Scientist: The target is a YopX protein domain-containing protein, with this sequence: MLGNLGKSNKIVILEGKNMGEIKFIAFDKVAGEIYNVGYIDFANEVVQVAMIKDEICYGTYVRRLKDVVLLQYTGKKDKNGKGIFEGDSDGFYIVKNGEFPVRCHETCEIIDRAHGWYLDPIDKSTEPSSWEIPLNDFYINRLDAFDKNIYDNPELLEN

The starting design is a 63-residue minibinder: SAEERRKAQYATIDLIGDAFFQAGLLDPNEALDAADEFREEYDRTGITLSADQLIEKFKEVAQ

Predicted complex (target, then binder):
Amino acid sequence: MLGNLGKSNKIVILEGKNMGEIKFIAFDKVAGEIYNVGYIDFANEVVQVAMIKDEICYGTYVRRLKDVVLLQYTGKKDKNGKGIFEGDSDGFYIVKNGEFPVRCHETCEIIDRAHGWYLDPIDKSTEPSSWEIPLNDFYINRLDAFDKNIYDNPELLEN
Amino acid sequence: SAEERRKAQYATIDLIGDAFFQAGLLDPNEALDAADEFREEYDRTGITLSADQLIEKFKEVAQ
């Protein structure tokens, strides 16, 4: 709602306030950096990215939508108060959205399937600690900070 | 490092191109195409241009 005040019908504005559950960051494929997202203009197929470091904006520019990867906000913050986005990692898990198995803690058997934000273990060779877990405050508070992302830390996906 | 210099030059090109777009001197496609060309020139030549030199290059495109 707040992003629609006085703006063009052709521009989708992703601004956080009471509707902060819907926002993105962008991996800029040309710059090789992850930036904040200002507006998205679908008619011109561009996105405004913002170079923010330590809460200071060093500049904004537009990039072609085809040259970014948009990454969704999960609605959750890590233990340091930093928002958790799609593809974020603590070095052991990757944040994903989709269907994931729910396992019995004692038997390791799949007892249900859930849909939503989850933590996908990077190393799947170690049991029983190597399975998907839901992205919730219990696990967030027990894990390290989510200070990496698979797009600017591709070494996370090495085998 | 060379990668840090490349990123700095790319950012300067993109910021100036956007300034021309926001000022209405170029439409978004004109500004983005020019920035693409100037980044390609940097990749080919390795010559770092100052902000003033890049502004002059964008002015030539806007005319």
């Amino acid at each position: 709602m707040l992003g629609n005040l006085g703006k063009s019908n052709k521009i989708v504005i992703l601004e956080g306030k009471n509707m902060g559950e819907i926002k993105f960051i962008a991996f800029d494929k040309v710059a090789g950096e992850i930036y904040n997202v200002g507006y998205i203009d679908f008619a011109n197929e561009v996105v405004q990215v913002a170079m923010i470091k330590d809460e200071i904006c060093y500049g904004t520019y537009v990039r072609r939508l085809k040259d970014v990867v948009l990454l969704q906000y999960t609605g959750k913050k890590d233990k340091n108060g930093k928002g958790i986005f799609e593809g974020d990692s603590d070095g052991f898990y990757i944040v994903k959205n989709g269907e994931f198995p729910v396992r019995c803690h004692e038997t390791c058997e799949i007892i249900d399937r859930a849909h939503g934000w989850y933590l996908d273990p990077i190393d799947k060779s170690t049991e029983p600690s190597s399975w998907e877990i839901p992205l919730n405050d219990f696990y967030i508070n027990r894990l390290d900070a989510f200070d990496k992302n698979i797009y600017d830390n591709p070494e996370l996906l090495e085998n | 490092s060379a990668e840090e210099r490349r990123k700095a030059q790319y950012a300067t090109i993109d910021l100036i191109g956007d300034a021309f777009f926001q000022a209405g001197l170029l439409d978004p496609n004109e500004a983005l195409d020019a920035a693409d060309e100037f980044r390609e020139e940097y990749d080919r030549t390795g010559i770092t241009l100052s902000a003033d030199q890049l502004i002059e290059k964008f002015k030539e495109v806007a005319q």

Where do they meet?

Colleague: Two binder helices lie against a site made mostly of strands. On helix 1, D14, D18 and F21 meet the target's Y61, V62 and R63. On helix 2, L32, D33 and D36 gather around the target's R64. None of these binders has been made or tested, so every structure and outcome is a prediction.

Scientist: What does N29->H do on the binder's helix 2?

Colleague: It ranks worse than the start, which remains the working design. N29 only grazes the target's R64. With histidine, the binder cannot be placed reliably, so the contacts offer no explanation.

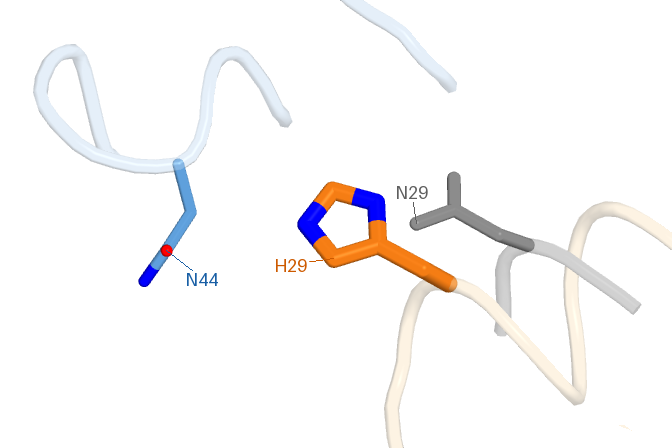
N29->H beside target N44, with the old side chain in gray, the new one in orange and the target in blue. Dashes in these pictures mark polar contacts in a single prediction; the text follows the consensus of the predictions, so the two can differ.

Scientist: And F21->S, on helix 1?

Colleague: The calculation disfavors it. The binder's F21 rests against the target's V62, and the serine variant has no dependable binding position. Serine is probably too small and polar to replace that hydrophobic contact.

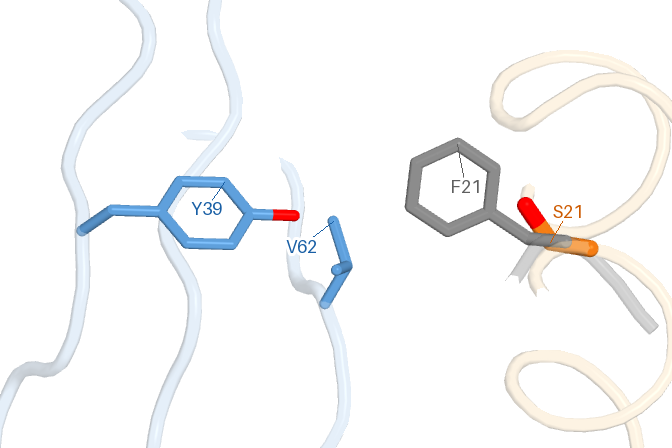
F21->S with target Y39 and V62.

Scientist: How about D27->S, in the loop between those helices?

Colleague: That scores far above the start and becomes the working design. Neither residue keeps a contact with the target, so the cause is unclear. Removing a negative charge from an acidic binder may help, or serine may suit the turn into helix 2.

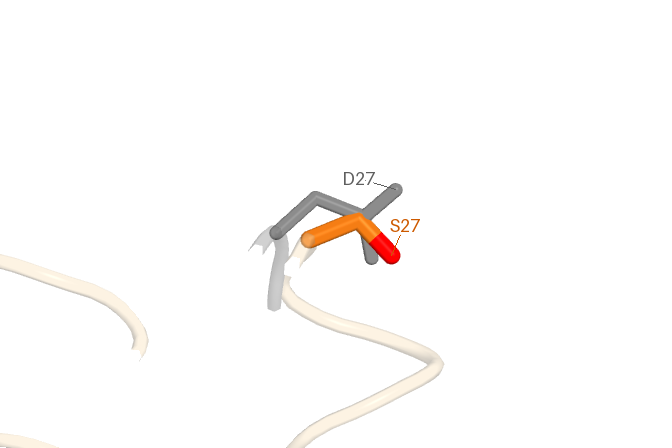
D27->S, with no target residue near enough to draw.

Scientist: What happens with L32->K, on helix 2?

Colleague: It ranks far worse. In the working design, leucine lies against the target's V62 and R64, whereas lysine leaves the complex uncertain. A positive charge plausibly fits badly between a valine and an arginine.

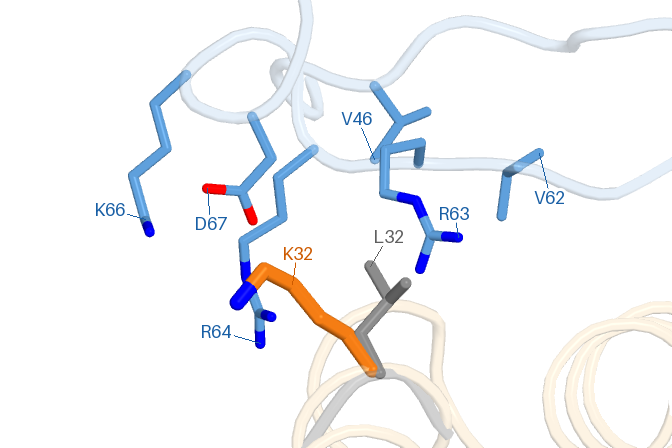
L32->K laid onto the earlier design's pose, near target V46, V62, R63 and R64.

Scientist: And D18->W, on helix 1?

Colleague: It is strongly disfavored. The binder's D18 sits against the target's Y61 and hydrogen-bonds to the backbone of V62. Tryptophan cannot accept a hydrogen bond as a carboxylate does, and it needs much more room. Either could explain why no trustworthy complex emerges.

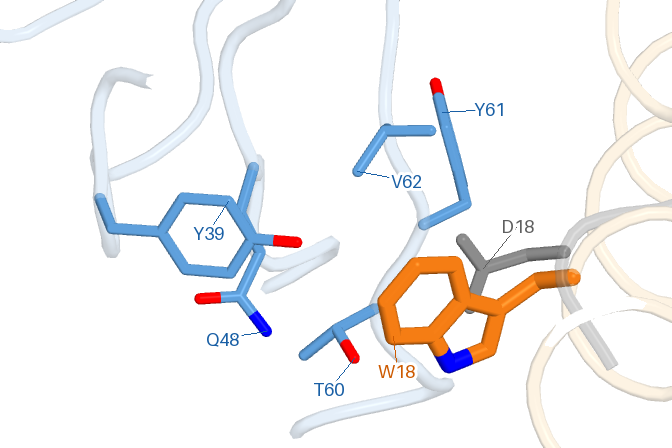
D18->W with target Y39, Q48, T60, Y61 and V62.

Scientist: What does N29->H do with S27 in place?

Colleague: Here it ranks better and joins the working design. Asparagine's faint touch on the target's R64 gives way to a hydrogen bond from histidine to the backbone of target N44, although the binder's K7 loses its packing against target E33. The same mutation is disfavored alongside D27, so the loop may influence whether histidine can reach its partner. A mutation's value can depend on its neighbors.

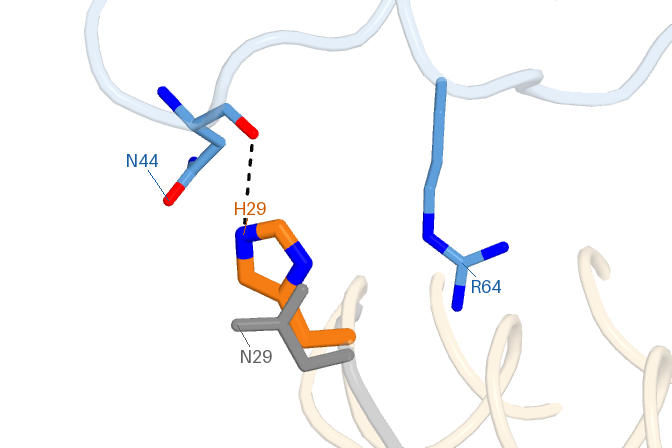
N29->H with target N44 and R64.

Scientist: How does D14->W fare on helix 1?

Colleague: It scores far below the working design. Aspartate touches the target's Y61 and forms a salt bridge with R63. Tryptophan touches both and reaches V30 and A31 too, while the binder's R39 no longer sits near the like charge of R63. The salt bridge is gone, though, and the added contacts apparently do not make up for a bulky ring beside that arginine.

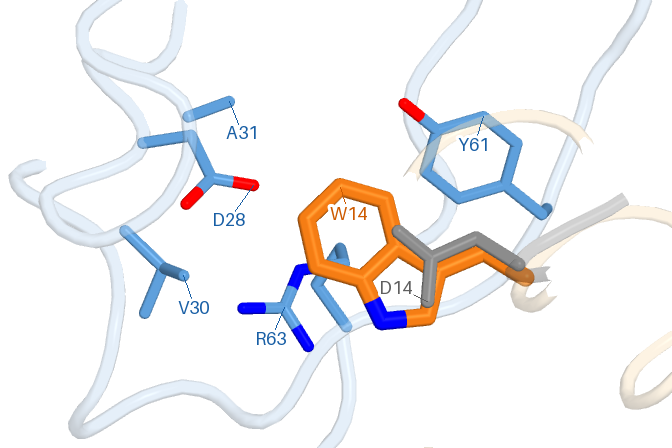
D14->W with target D28, V30, A31, Y61 and R63.

Scientist: What about F21->V?

Colleague: The calculation disfavors it heavily. Phenylalanine covers the target's V62, but with valine the binder's placement becomes unreliable. Taken with the serine result, this suggests that the position needs the ring's size and reach as well as its hydrophobicity.

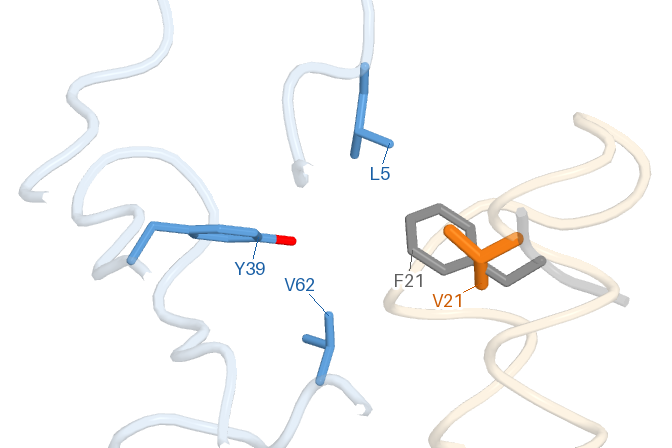
F21->V with target L5, Y39 and V62.

Scientist: And D14->S?

Colleague: This variant scores above the working design and replaces it. Serine keeps the contact with the target's Y61 and exchanges the salt bridge to R63 for a hydrogen bond. Elsewhere, the binder's L32 loses touch with target V62. A small polar group seems sufficient at 14, even without a charge.

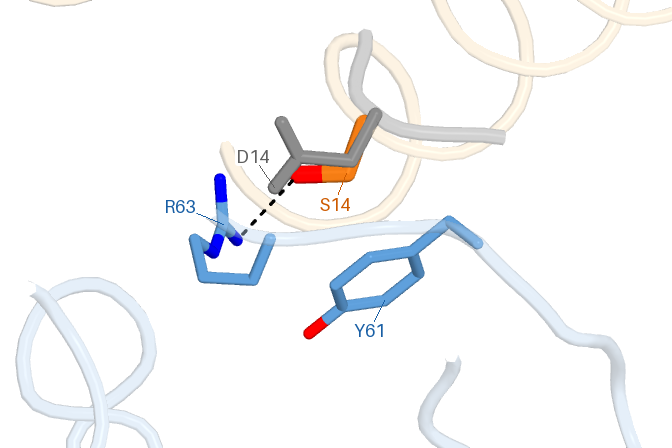
D14->S with target Y61 and R63.

Scientist: What comes of A19->L, on helix 1?

Colleague: It ranks worse, so alanine stays. Neither side chain makes lasting contact with the target. Leucine might crowd the binder's own fold, but the interface gives no answer.

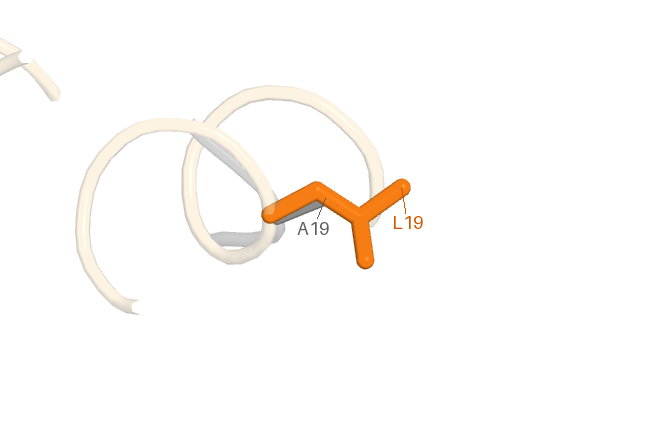
A19->L, with no target residue within drawing range.

Scientist: How does L32->S compare?

Colleague: It falls far below the working design. Leucine leans on the target's R64, and with serine the model finds no convincing arrangement. Serine adds no charge, so the loss of nonpolar packing may be a problem it shares with lysine.

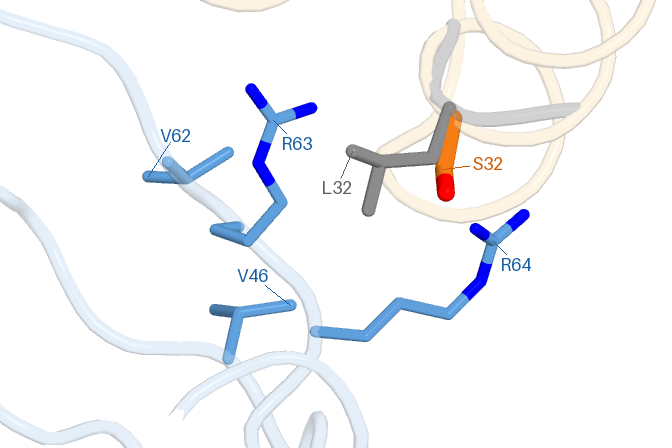
L32->S overlaid on the earlier design's pose, with target V46, V62, R63 and R64.

Scientist: And S14->L?

Colleague: That ranks far worse. Serine touches the target's Y61 and hydrogen-bonds to R63, a bond that leucine's side chain cannot make, and the variant's position on the target is uncertain. Together with tryptophan, it suggests that larger hydrophobic residues suit this spot poorly.

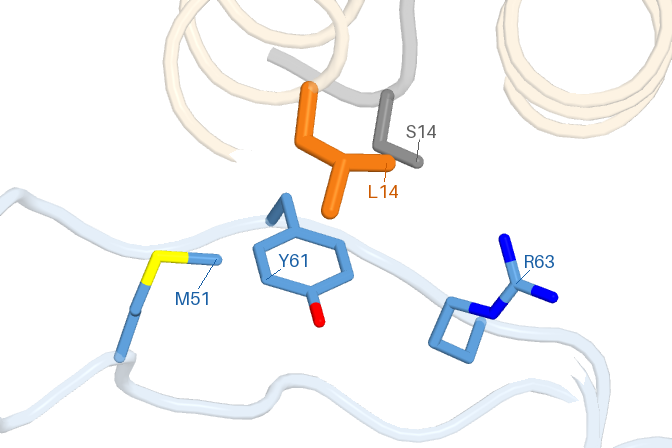
S14->L with target M51, Y61 and R63.

Scientist: Where does L32->Q stand?

Colleague: It is strongly disfavored by the calculation. Leucine rests on the target's R64, while glutamine yields no reliable complex. Glutamine is close to leucine in size and carries no charge, which points to its polar amide as the likely mismatch.

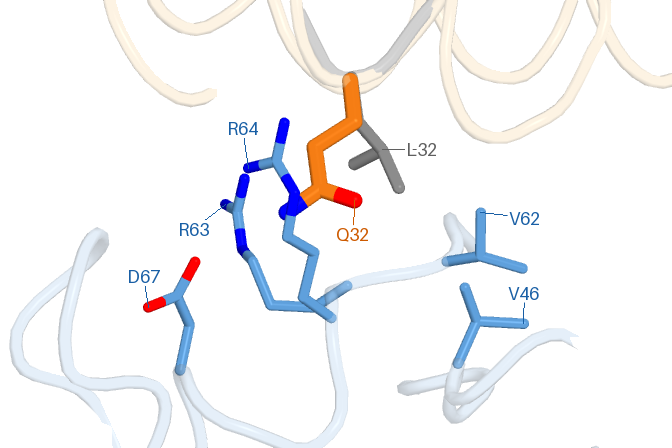
L32->Q superimposed on the earlier design's pose, with target V46, V62, R63, R64 and D67.

Scientist: What about I16->V/E37->V, on helices 1 and 2 respectively?

Colleague: The pair is favored by the calculation, and both mutations enter the working design. Neither position engages the target consistently, before or after, so contacts do not explain the gain. It could arise within the binder, and neither mutation can be credited alone.

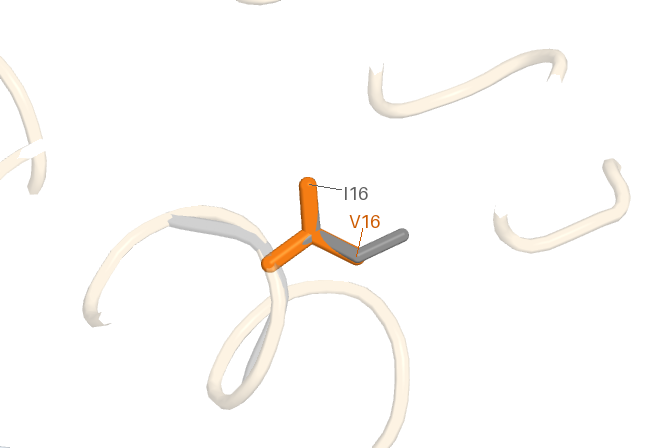
I16->V, with no target residue close enough to appear.

Scientist: What does L32->R give?

Colleague: A variant that ranks far worse. In place of leucine's contact with the target's R64, there is no arrangement that can be trusted. Arginine would bring a polar tip to a spot that seems to prefer nonpolar ones, and repulsion from R64 may add to the cost, as with lysine.

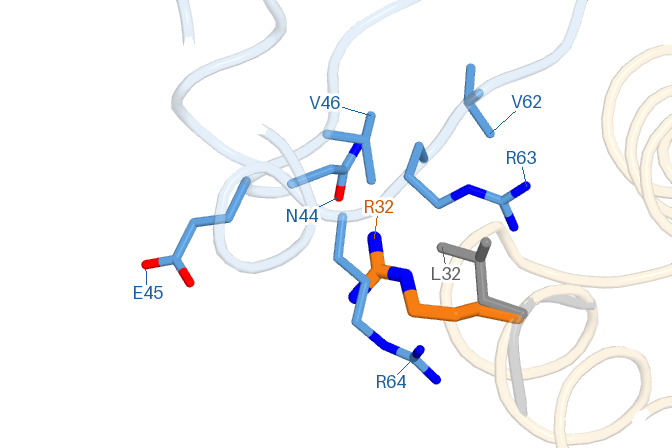
L32->R placed on the earlier design's pose, among target N44, E45, V46, V62, R63 and R64.

Scientist: And Y10->I, on helix 1?

Colleague: It scores about level with the working design, which keeps tyrosine. Tyrosine lies against the target's V30, and isoleucine touches both V30 and A31. Either side chain seems able to cover this small hydrophobic patch on a target loop, and the extra contact brings no clear advantage.

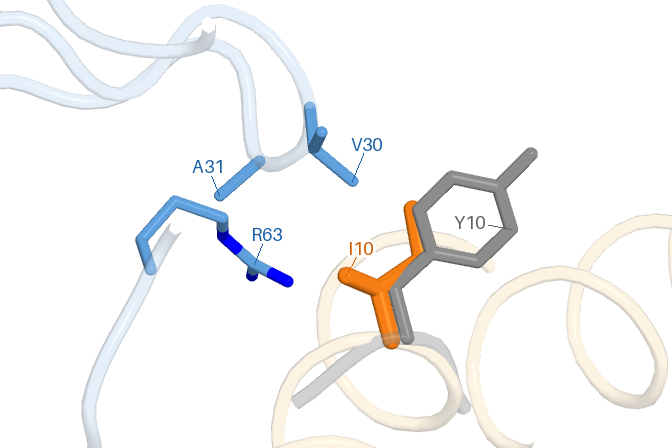
Y10->I with target V30, A31 and R63.

Scientist: How does L32->M fare?

Colleague: It ranks worse, so leucine stays. Where leucine touches the target's R64, methionine reaches V62, R63 and R64. Its nonpolar chain may explain why it loses less ground than the polar and charged replacements. Still, touching more residues does not ensure a better fit, and leucine's branched, less flexible shape may suit the space more closely.

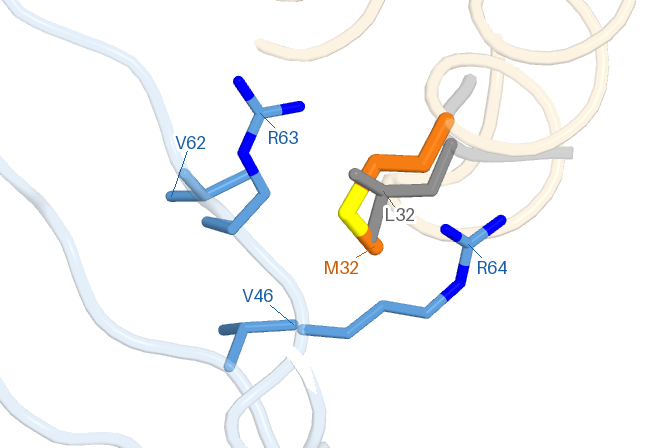
L32->M with target V46, V62, R63 and R64.

Scientist: Which design ranks best overall?

Colleague: The one carrying D14->S/I16->V/D27->S/N29->H/E37->V. It scores far above the start, and its interface is predicted with confidence. Its sequence is: SAEERRKAQYATISLVGDAFFQAGLLSPHEALDAADVFREEYDRTGITLSADQLIEKFKEVAQ

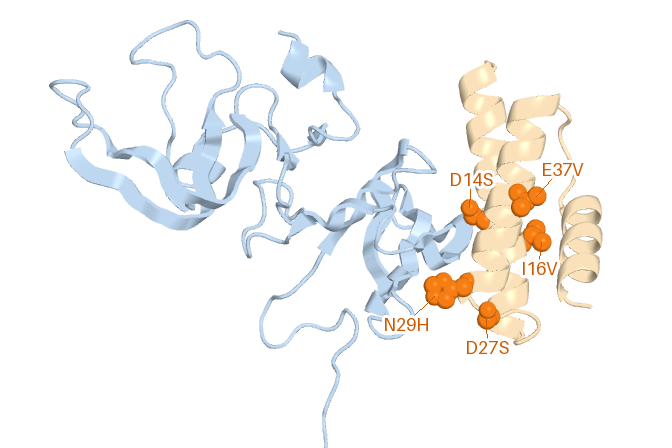
The whole final complex, with the target in pale blue, the binder in pale orange and the side chains that differ from the start as orange spheres.

Scientist: So what does this target want from a binder?

Colleague: The predictions favor a mix of polar and nonpolar side chains along the target's strand from Y61 to R64. On the binder's helix 1, that means a small polar residue at 14 to bond with target R63, with serine ahead of aspartate. It also means aspartate at 18 for the backbone of target V62, and phenylalanine at 21 to cover that valine. On helix 2, leucine at 32 lies against target R64, while D33 and D36 form salt bridges with it, though those two positions are never varied.

Toward the edges, the binder's K7 pairs with target E33, and either tyrosine or isoleucine at 10 covers target V30. Serine is much preferred to aspartate at loop position 27, and with it in place, histidine at 29 is favored and bonds to the backbone of target N44.

The calculation argues against large hydrophobic residues at 14, tryptophan at 18, leucine at 19, small residues at 21, and polar or positively charged residues at 32. It does not reward extra contacts alone, and seems to prefer side chains whose size and polarity match the spot they face.